# Shaping a Minibinder for NarL

A phenylalanine sits on a helix of NarL, the nitrate/nitrite response regulator from Sutterellaceae, at a site where valines and methionine mix with polar and charged side chains. Our starting design is a 66-residue minibinder that meets this surface with two helices.

Target sequence: MTQAGENSRKSCVVIVDGSPLFREALARLLHADDDFGNVAETGDKQLGMFYIDRLQPDLVIVDMHMKKGAAIELLRYAKALHNPARVIMMTDRDDSEELMATVQLQAEGYLSKLIEVQELLSQIKRVCNGKVVVSNRLMAALTRAFRDDTGEVDRDLNCLTSREKDVLKCLSIGMSNQQTGEYLSIQLGTVKVHVKHILKKMGFASRTQAALWARDRGVTI

Starting binder: SSRSLSPARRARLIRIYSRFYDAISEQLPEELAASSGGDDDDEDRQYREELRDALAVLESKLRELQ

Co-folded model of the target and the binder:
Amino acid sequence: MTQAGENSRKSCVVIVDGSPLFREALARLLHADDDFGNVAETGDKQLGMFYIDRLQPDLVIVDMHMKKGAAIELLRYAKALHNPARVIMMTDRDDSEELMATVQLQAEGYLSKLIEVQELLSQIKRVCNGKVVVSNRLMAALTRAFRDDTGEVDRDLNCLTSREKDVLKCLSIGMSNQQTGEYLSIQLGTVKVHVKHILKKMGFASRTQAALWARDRGVTI
Amino acid sequence: SSRSLSPARRARLIRIYSRFYDAISEQLPEELAASSGGDDDDEDRQYREELRDALAVLESKLRELQ
């Protein structure tokens, strides 16, 4: 697995974490280790994004509990690089929905800030060598996240009315609202209401998601 | 295929779940080697059950995505 993964180059790291004590301690730990070269740290999301752009890091370590949405945005940003960085999410909470969002964005590490310093360093090095790592404290939460994830919300057509099911079937084959209304002999405005209700009742984020879900499940004309 | 999303998303999920499966599988032999305890190892036994549960869930998800 890592027999060819000997790190012959020093890794560049960006740390974004709102806790000054933690991020400074982590930066010092990495600076003292021969495997790491340039280590930048900040508590600010925007400066973190600037460092990611400027330094093109091999690894980004992100606090999951920064301001709302900041960790996800930093993860997306790091993964959008031409050479995507590996990303470790640091957390003291076990929120399975939040963890699953980062799993789908392909973060590689899920580490508690409560682990021992030498274990933290060891797991960071494993991520730099291409491994996925999960600290013991987060295993149950990630398992719940895996169990609950279907790529879409697990959905039951029985929450829809007969008319809503008919509309969903039309969406699945790419019909417009106008075409749907003509096919089902209902007004355009009625189709729009049904689409809104389908999205709400079934938890779809968009019309496109609903159409793809229905097509993939054989819910079609 | 009867997957819920596009082929690209399906392939990505297979890759993601496989990586986690491999990572967790690497931990389980170490936990089995520590099977010398009795009731005073309740924390270790609970963790081994969590690893087995995680592997079972991931195996099921991978099977669904085939």

Every structure and outcome here comes from computational prediction of the interface, not from measurement. Residues numbered 100 or above belong to the target, and the rest to the binder. Each variant is made from the best design so far and compared with it.

## 1. Positions 5 and 61

Q: Should I expect isoleucine in place of Leu5 and tyrosine in place of Lys61 to boost binding?

A: No, expect a large decline, so the starting design stays. Leu5 rests against target Gly151, and Lys61 hydrogen-bonds to the backbone of Phe146, Arg147 and Asp149. Losing those bonds may matter, but the variant has no reliably predicted placement, so the cause is uncertain.

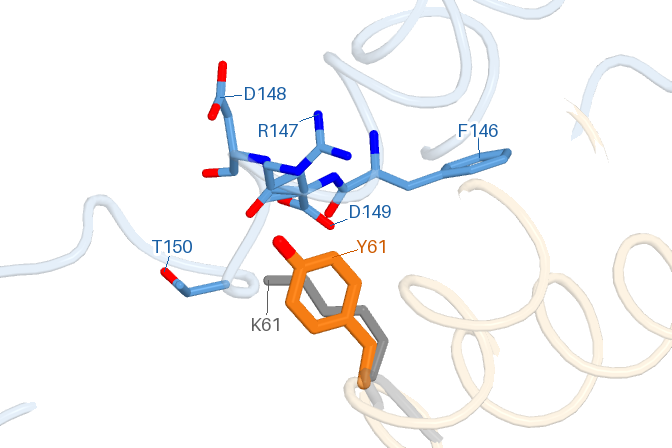
Tyrosine (orange) in place of Lys61 (gray), overlaid on the earlier pose, with target residues Phe146 to Thr150 in blue. Each close-up shows one of several predicted models, with close polar atoms joined by dashes; the text counts only contacts that most of the models share.

## 2. Positions 2 and 4

Q: Is binding enhanced by phenylalanine in place of Ser2 and asparagine in place of Ser4?

A: Yes, predicted binding is enhanced, and both substitutions carry forward. In the binder's opening loop, Ser2 has no lasting partner, whereas Phe2 lies against target Asp149, Thr150 and Gly151. Asn4 gives up a faint touch on Glu152. The ring's added surface is a plausible cause, though neither change is tested alone.

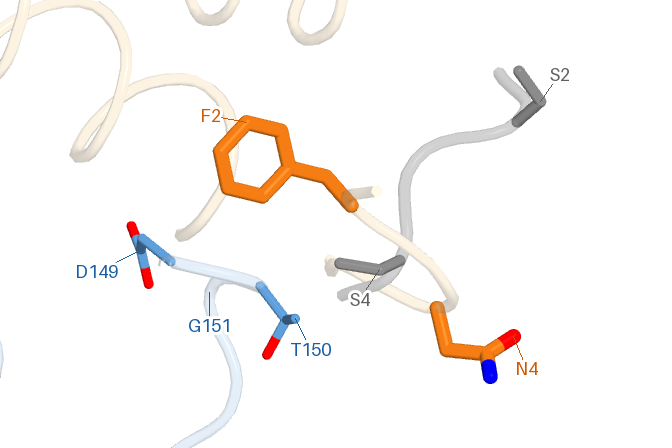
Phenylalanine in place of Ser2 and asparagine in place of Ser4 near target Asp149, Thr150 and Gly151, with the old binder overlaid on the new pose.

## 3. Positions 20 and 38

Q: Does leucine in place of Phe20, with serine in place of Gly38, favour or disfavour binding?

A: It disfavours predicted binding and is dropped. From the first helix, Phe20 reaches target Val103, Tyr110, Val132, Val134 and Phe146. Leucine keeps only Phe146, suggesting a poorer fit to this hydrophobic patch. Loop position 38 makes no stable contact either way.

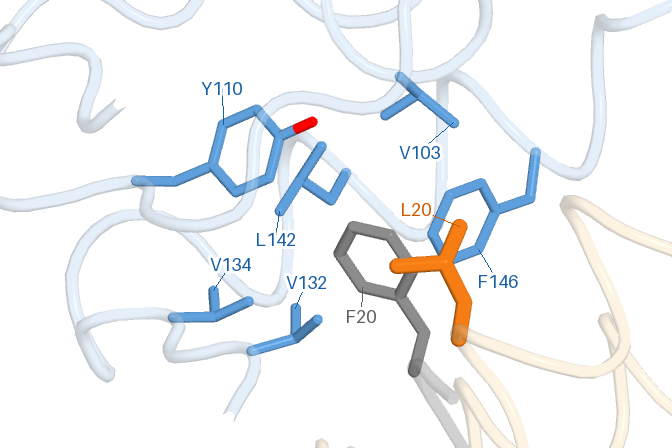
Leucine in place of Phe20, with target Val103, Tyr110, Val132, Val134, Leu142 and Phe146.

## 4. Position 3

Q: Should I expect serine in place of Arg3 to boost binding?

A: No, expect little change, and Arg3 stays. This loop arginine only grazes target Thr150, so there is probably little to lose when serine lets go.

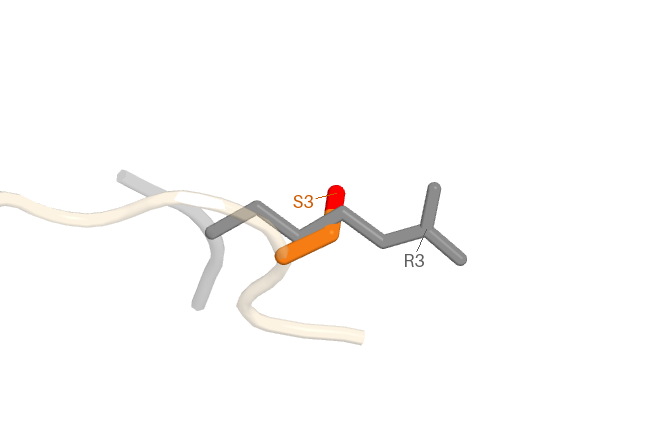
Serine in place of Arg3, with no target residue close enough to draw.

## 5. Positions 50 and 54

Q: Is binding enhanced by asparagine in place of Glu50 and phenylalanine in place of Ala54?

A: Yes, modelled binding improves, and both join the best design so far. On the second helix, Ala54 touches only target Thr143, while Phe54 spreads across Met139, Leu142, Thr143 and Phe146. Asn50 turns glancing contacts into a hydrogen bond with Asn136 and packing against Met139. Together they appear to outweigh losses elsewhere, including Asp53's salt bridge to target Arg147.

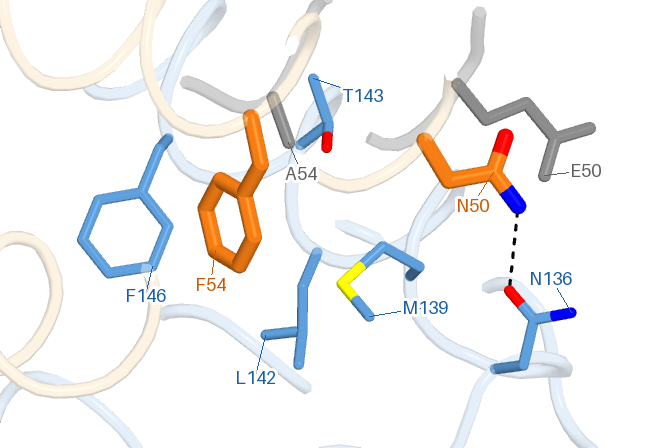
Phenylalanine in place of Ala54 and asparagine in place of Glu50, with target Asn136, Met139, Leu142, Thr143 and Phe146.

## 6. Positions 17 and 20

Q: Does arginine in place of Tyr17, with tyrosine in place of Phe20, favour or disfavour binding?

A: It strongly disfavours computed binding, and neither is kept. Arg17 still touches target Phe146 and trades a hydrogen bond with Asp149 for a salt bridge. Tyr20 retains the ring's packing and adds hydrogen bonds to Tyr110 and the Ala107 backbone. These contacts do not explain the decline, though stripping water from the new polar groups may cost more than their bonds repay.

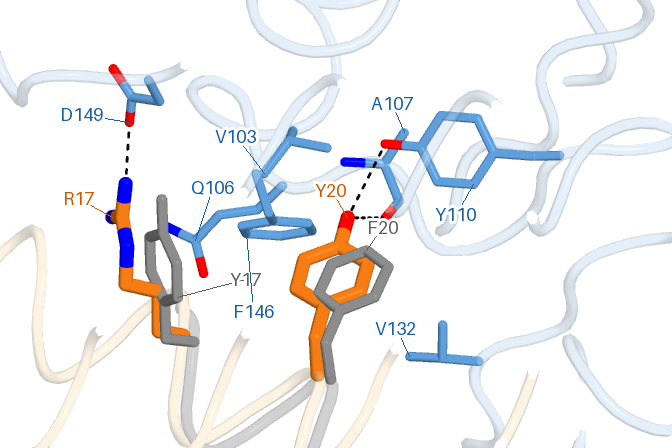
Tyrosine in place of Phe20 and arginine in place of Tyr17, with target Val103, Ala107, Tyr110, Val132, Phe146 and Asp149.

## 7. Position 46

Q: Should I expect arginine in place of Gln46 to boost binding?

A: No, expect much the same binding, so Gln46 remains. Neither side chain steadily engages the target from this part of the second helix.

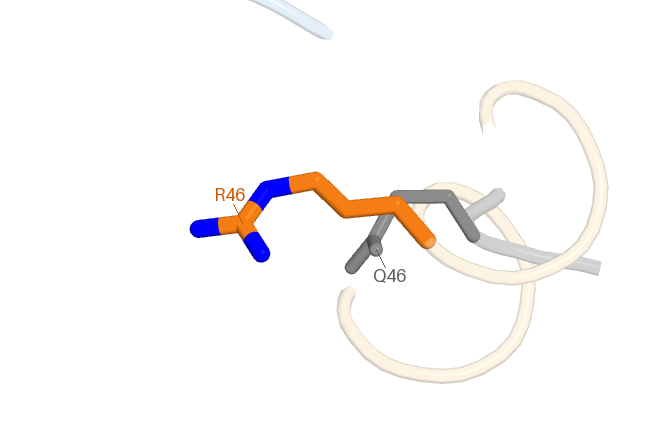
Arginine in place of Gln46, with no target residue near enough to show.

## 8. Position 29

Q: Is binding enhanced by arginine in place of Pro29?

A: Yes, it is predicted to be enhanced, and Arg29 carries forward. Neither residue holds a target contact, but nearby Ile24 gains packing against target Val134, and Glu30 gains a salt bridge to Arg126. Proline tends to disturb helices, so replacing it may let the first helix settle more comfortably.

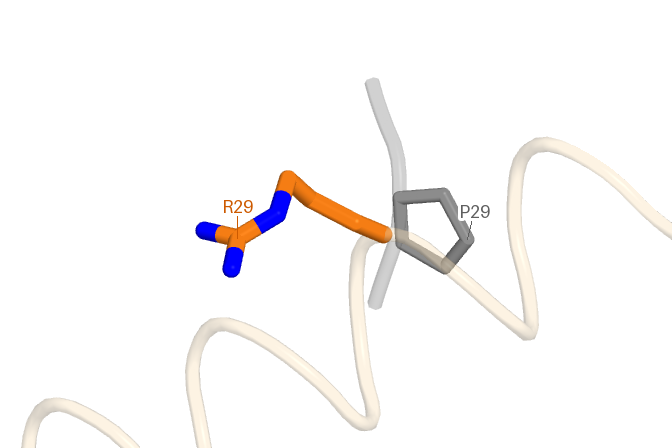
Arginine in place of Pro29, with no target residue within drawing range.

## 9. Positions 2 and 19

Q: Does leucine in place of Phe2, with lysine in place of Arg19, favour or disfavour binding?

A: It disfavours modelled binding and is set aside. Leu2 keeps target Thr150 but loses Asp149 and Gly151, while Lys19 meets Val132 as arginine does. The reduced coverage at position 2 looks the likelier cause, although lysine could contribute.

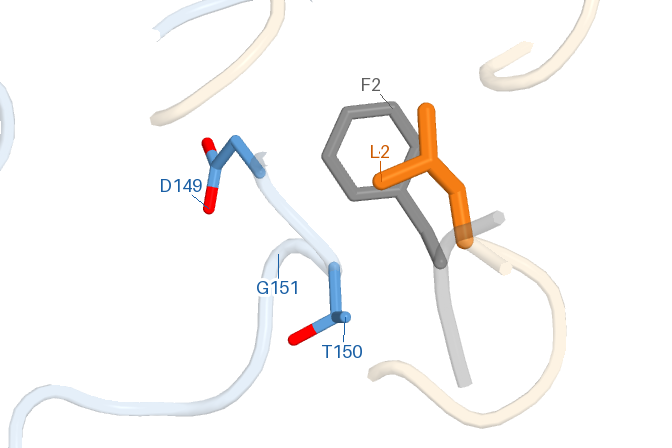
Leucine in place of Phe2, with target Asp149, Thr150 and Gly151.

## 10. Positions 5 and 20

Q: Should I expect valine in place of Leu5 and methionine in place of Phe20 to boost binding?

A: No, expect no real change, and neither is adopted. Val5 preserves the contact with target Gly151. Met20 holds Val132 and Phe146 but loses Val103, Tyr110 and Val134. A ring is apparently not essential here: flexible methionine may adapt to the patch better than branched leucine.

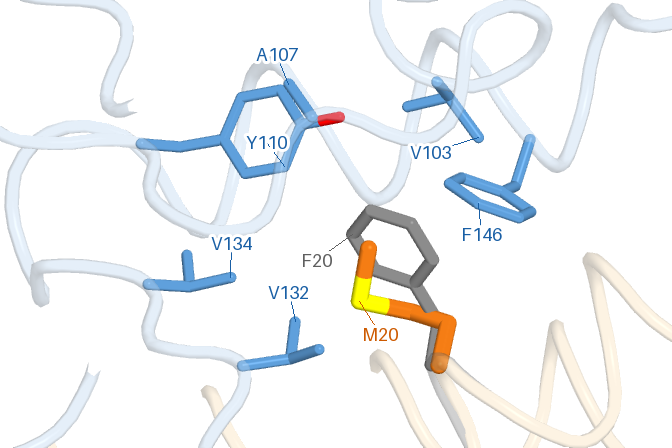
Methionine in place of Phe20, with target Val103, Ala107, Tyr110, Val132, Val134 and Phe146.

## 11. Positions 50 and 58

Q: Is binding enhanced by tyrosine in place of Asn50 and tryptophan in place of Leu58?

A: No, predicted binding is greatly diminished, and both are discarded. Tyr50 loses the hydrogen bond to target Asn136 and only brushes Met139. Trp58 touches Phe146 as leucine does, but binder Phe20 loses Val134 and Phe146. The added bulk may be pushing the interface out of position.

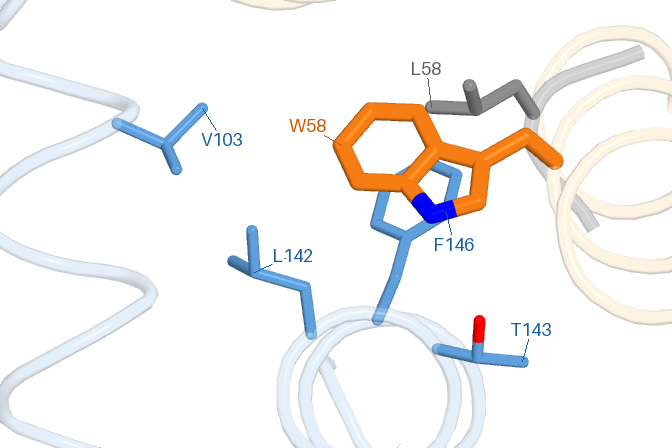
Tryptophan in place of Leu58, with target Val103, Leu142, Thr143 and Phe146.

## 12. Positions 1 and 54

Q: Does asparagine in place of Ser1, with lysine in place of Phe54, favour or disfavour binding?

A: It heavily disfavours predicted binding and is not kept. Ser1 merely skims target Thr150, whereas Phe54 covers Met139, Leu142, Thr143 and Phe146. A charge on that largely nonpolar surface is the natural suspect, but the variant yields no dependable structure of the complex to check.

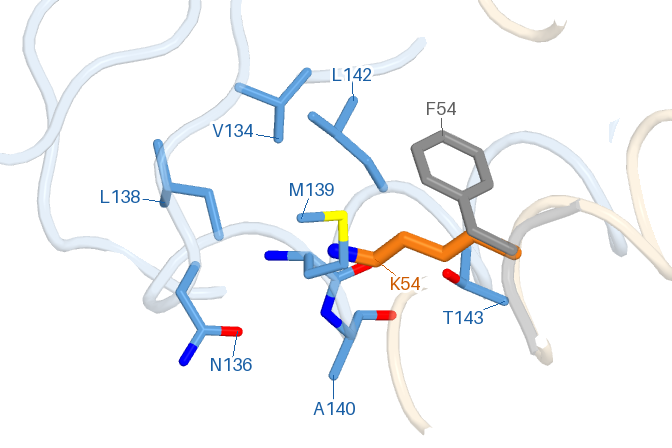
Lysine in place of Phe54, overlaid on the earlier pose, with target residues including Met139, Leu142 and Thr143.

## 13. Positions 9 and 27

Q: Should I expect glutamate in place of Arg9 and glycine in place of Gln27 to boost binding?

A: No, expect about the same, so both first-helix residues stay. Arg9 hydrogen-bonds to target Gln104 and the Gly151 backbone and leans on Val153. Glu9 instead forms a salt bridge with Arg155 and a hydrogen bond with Gln209, perhaps an even trade. Gly27 sheds only marginal contacts.

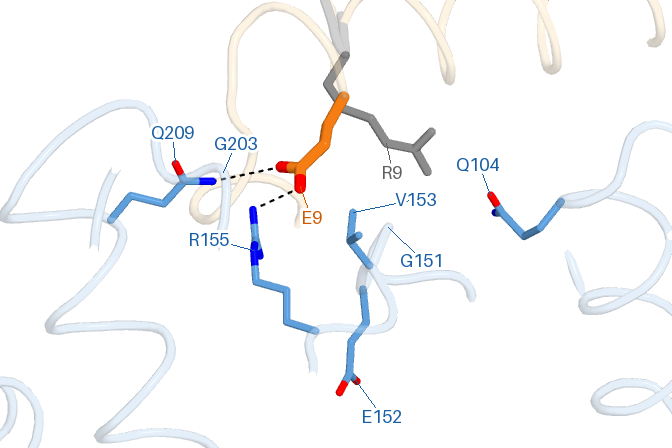
Glutamate in place of Arg9, with target residues including Gln104, Gly151, Val153, Arg155 and Gln209.

## 14. Position 53

Q: Is binding enhanced by glutamine in place of Asp53?

A: No, computed binding is essentially unaltered, and Asp53 stays. Its salt bridge to target Arg147 has been absent since variant 5, and either side chain only just reaches Thr143.

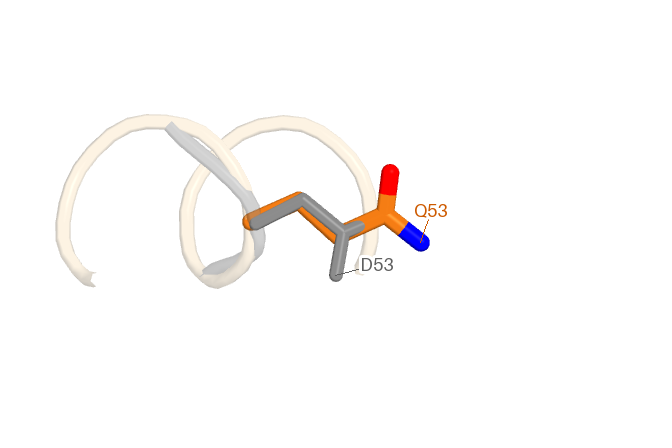
Glutamine in place of Asp53, with no target residue close enough to draw.

## 15. Positions 26 and 30

Q: Does lysine in place of both Glu26 and Glu30 favour or disfavour binding?

A: It is predicted to do neither, and the glutamates remain. Both pair with target Arg126, and Glu26 also with Lys131. The lysines lose these salt bridges, and Lys26 sits near the like-charged Lys131. The contacts would suggest a penalty, so perhaps water screens these charges.

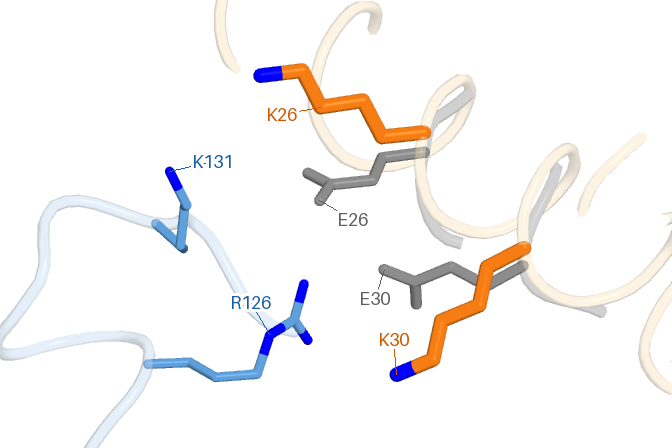
Lysine in place of Glu26 and Glu30, with target Arg126 and Lys131.

## 16. Position 20

Q: Should I expect leucine in place of Phe20, on its own, to boost binding?

A: No, expect a steep decline, so Phe20 stays. As in variant 3, leucine retains target Phe146 and loses Val103, Tyr110, Val132 and Val134, but now the substitution is isolated. Since the tolerated methionine still spans Val132 and Phe146, reach and shape may matter more than aromaticity.

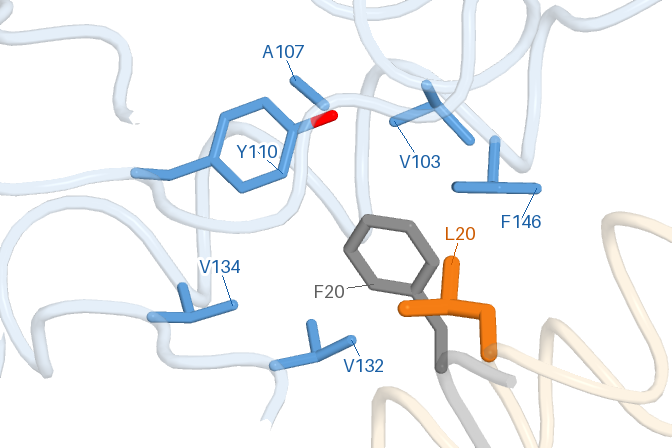
Leucine in place of Phe20, with target Val103, Ala107, Tyr110, Val132, Val134 and Phe146.

## 17. Positions 4 and 54

Q: Is binding enhanced by glycine in place of Asn4 and glutamine in place of Phe54?

A: No, modelled binding is diminished, and the pair is dropped. Position 4 grazes target Ala205 and Gln209 either way. Gln54 keeps Met139, Thr143 and Phe146 and adds hydrogen bonds to Thr143 and the Met139 backbone, but loses Leu142. Those bonds seem a poor replacement for the ring's nonpolar packing.

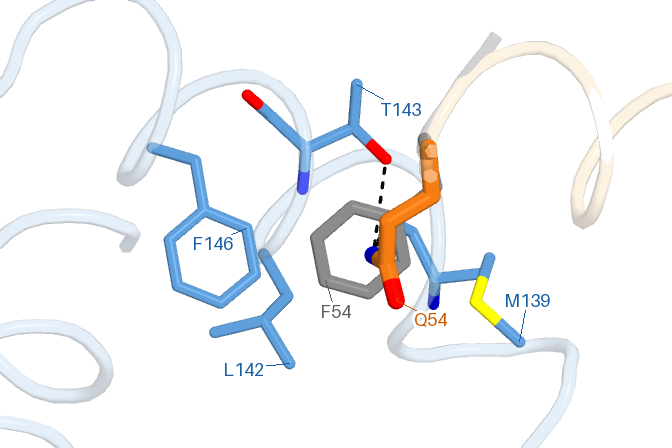
Glutamine in place of Phe54, with target Met139, Leu142, Thr143 and Phe146.

## 18. Positions 4 and 24

Q: Does glycine in place of Asn4, with valine in place of Ile24, favour or disfavour binding?

A: It does neither in the prediction and is not adopted. Gly4 loses its predecessor's faint contacts, and the shorter Val24 no longer reaches target Val134. Tolerance of Gly4 here points to Gln54 as the likelier problem in variant 17.

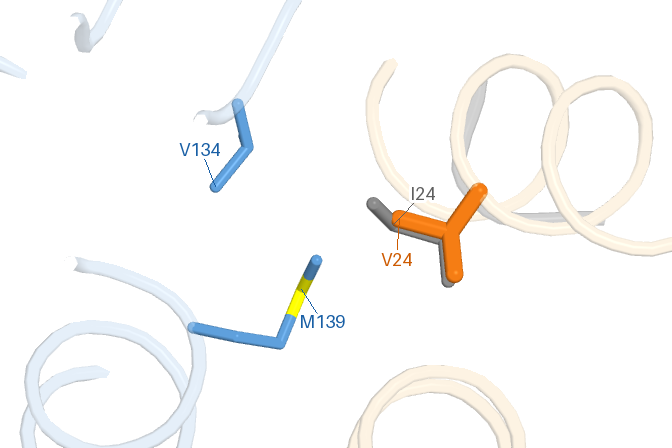
Valine in place of Ile24, with target Val134 and Met139.

## What NarL wants from a binder

The best design overall is variant 8, carrying Phe2, Asn4, Arg29, Asn50 and Phe54. It is predicted to bind far better than the start, with a confidently modelled interface.

Final sequence: SFRNLSPARRARLIRIYSRFYDAISEQLREELAASSGGDDDDEDRQYRENLRDFLAVLESKLRELQ

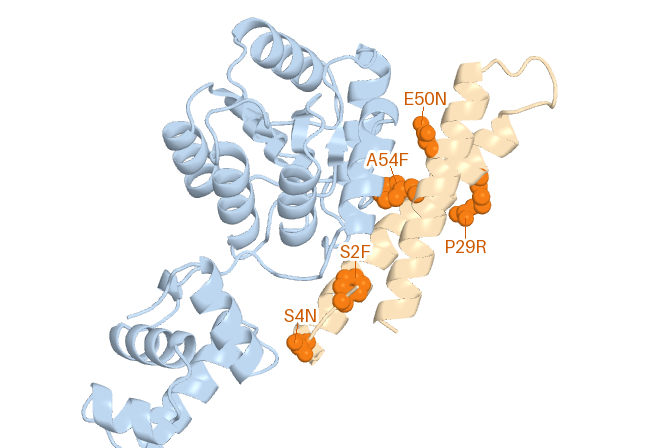
The whole final complex, with the target in pale blue, the binder in pale orange and side chains that differ from the start as orange spheres.

The predictions favour a hydrophobic cluster around target Phe146, built from binder Tyr17, Phe20, Phe54, Val57 and Leu58. Position 20 wants a nonpolar side chain with reach: phenylalanine fits, methionine appears acceptable, and leucine does poorly. Phenylalanine also looks best at position 54, against the target's helix, and at position 2, against its loop, though that evidence comes from paired substitutions.

Around this core, the favoured design keeps the hydrogen bonds of Asn50 and Lys61 and has arginine rather than proline at position 29. The charges at positions 9, 26, 30 and 53 appear negotiable.

The paired variants suggest avoiding polar or charged groups at positions 20 and 54, and large rings at 50 and 58 together. On this target, the predictions reward well-fitted nonpolar packing more reliably than extra hydrogen bonds or salt bridges.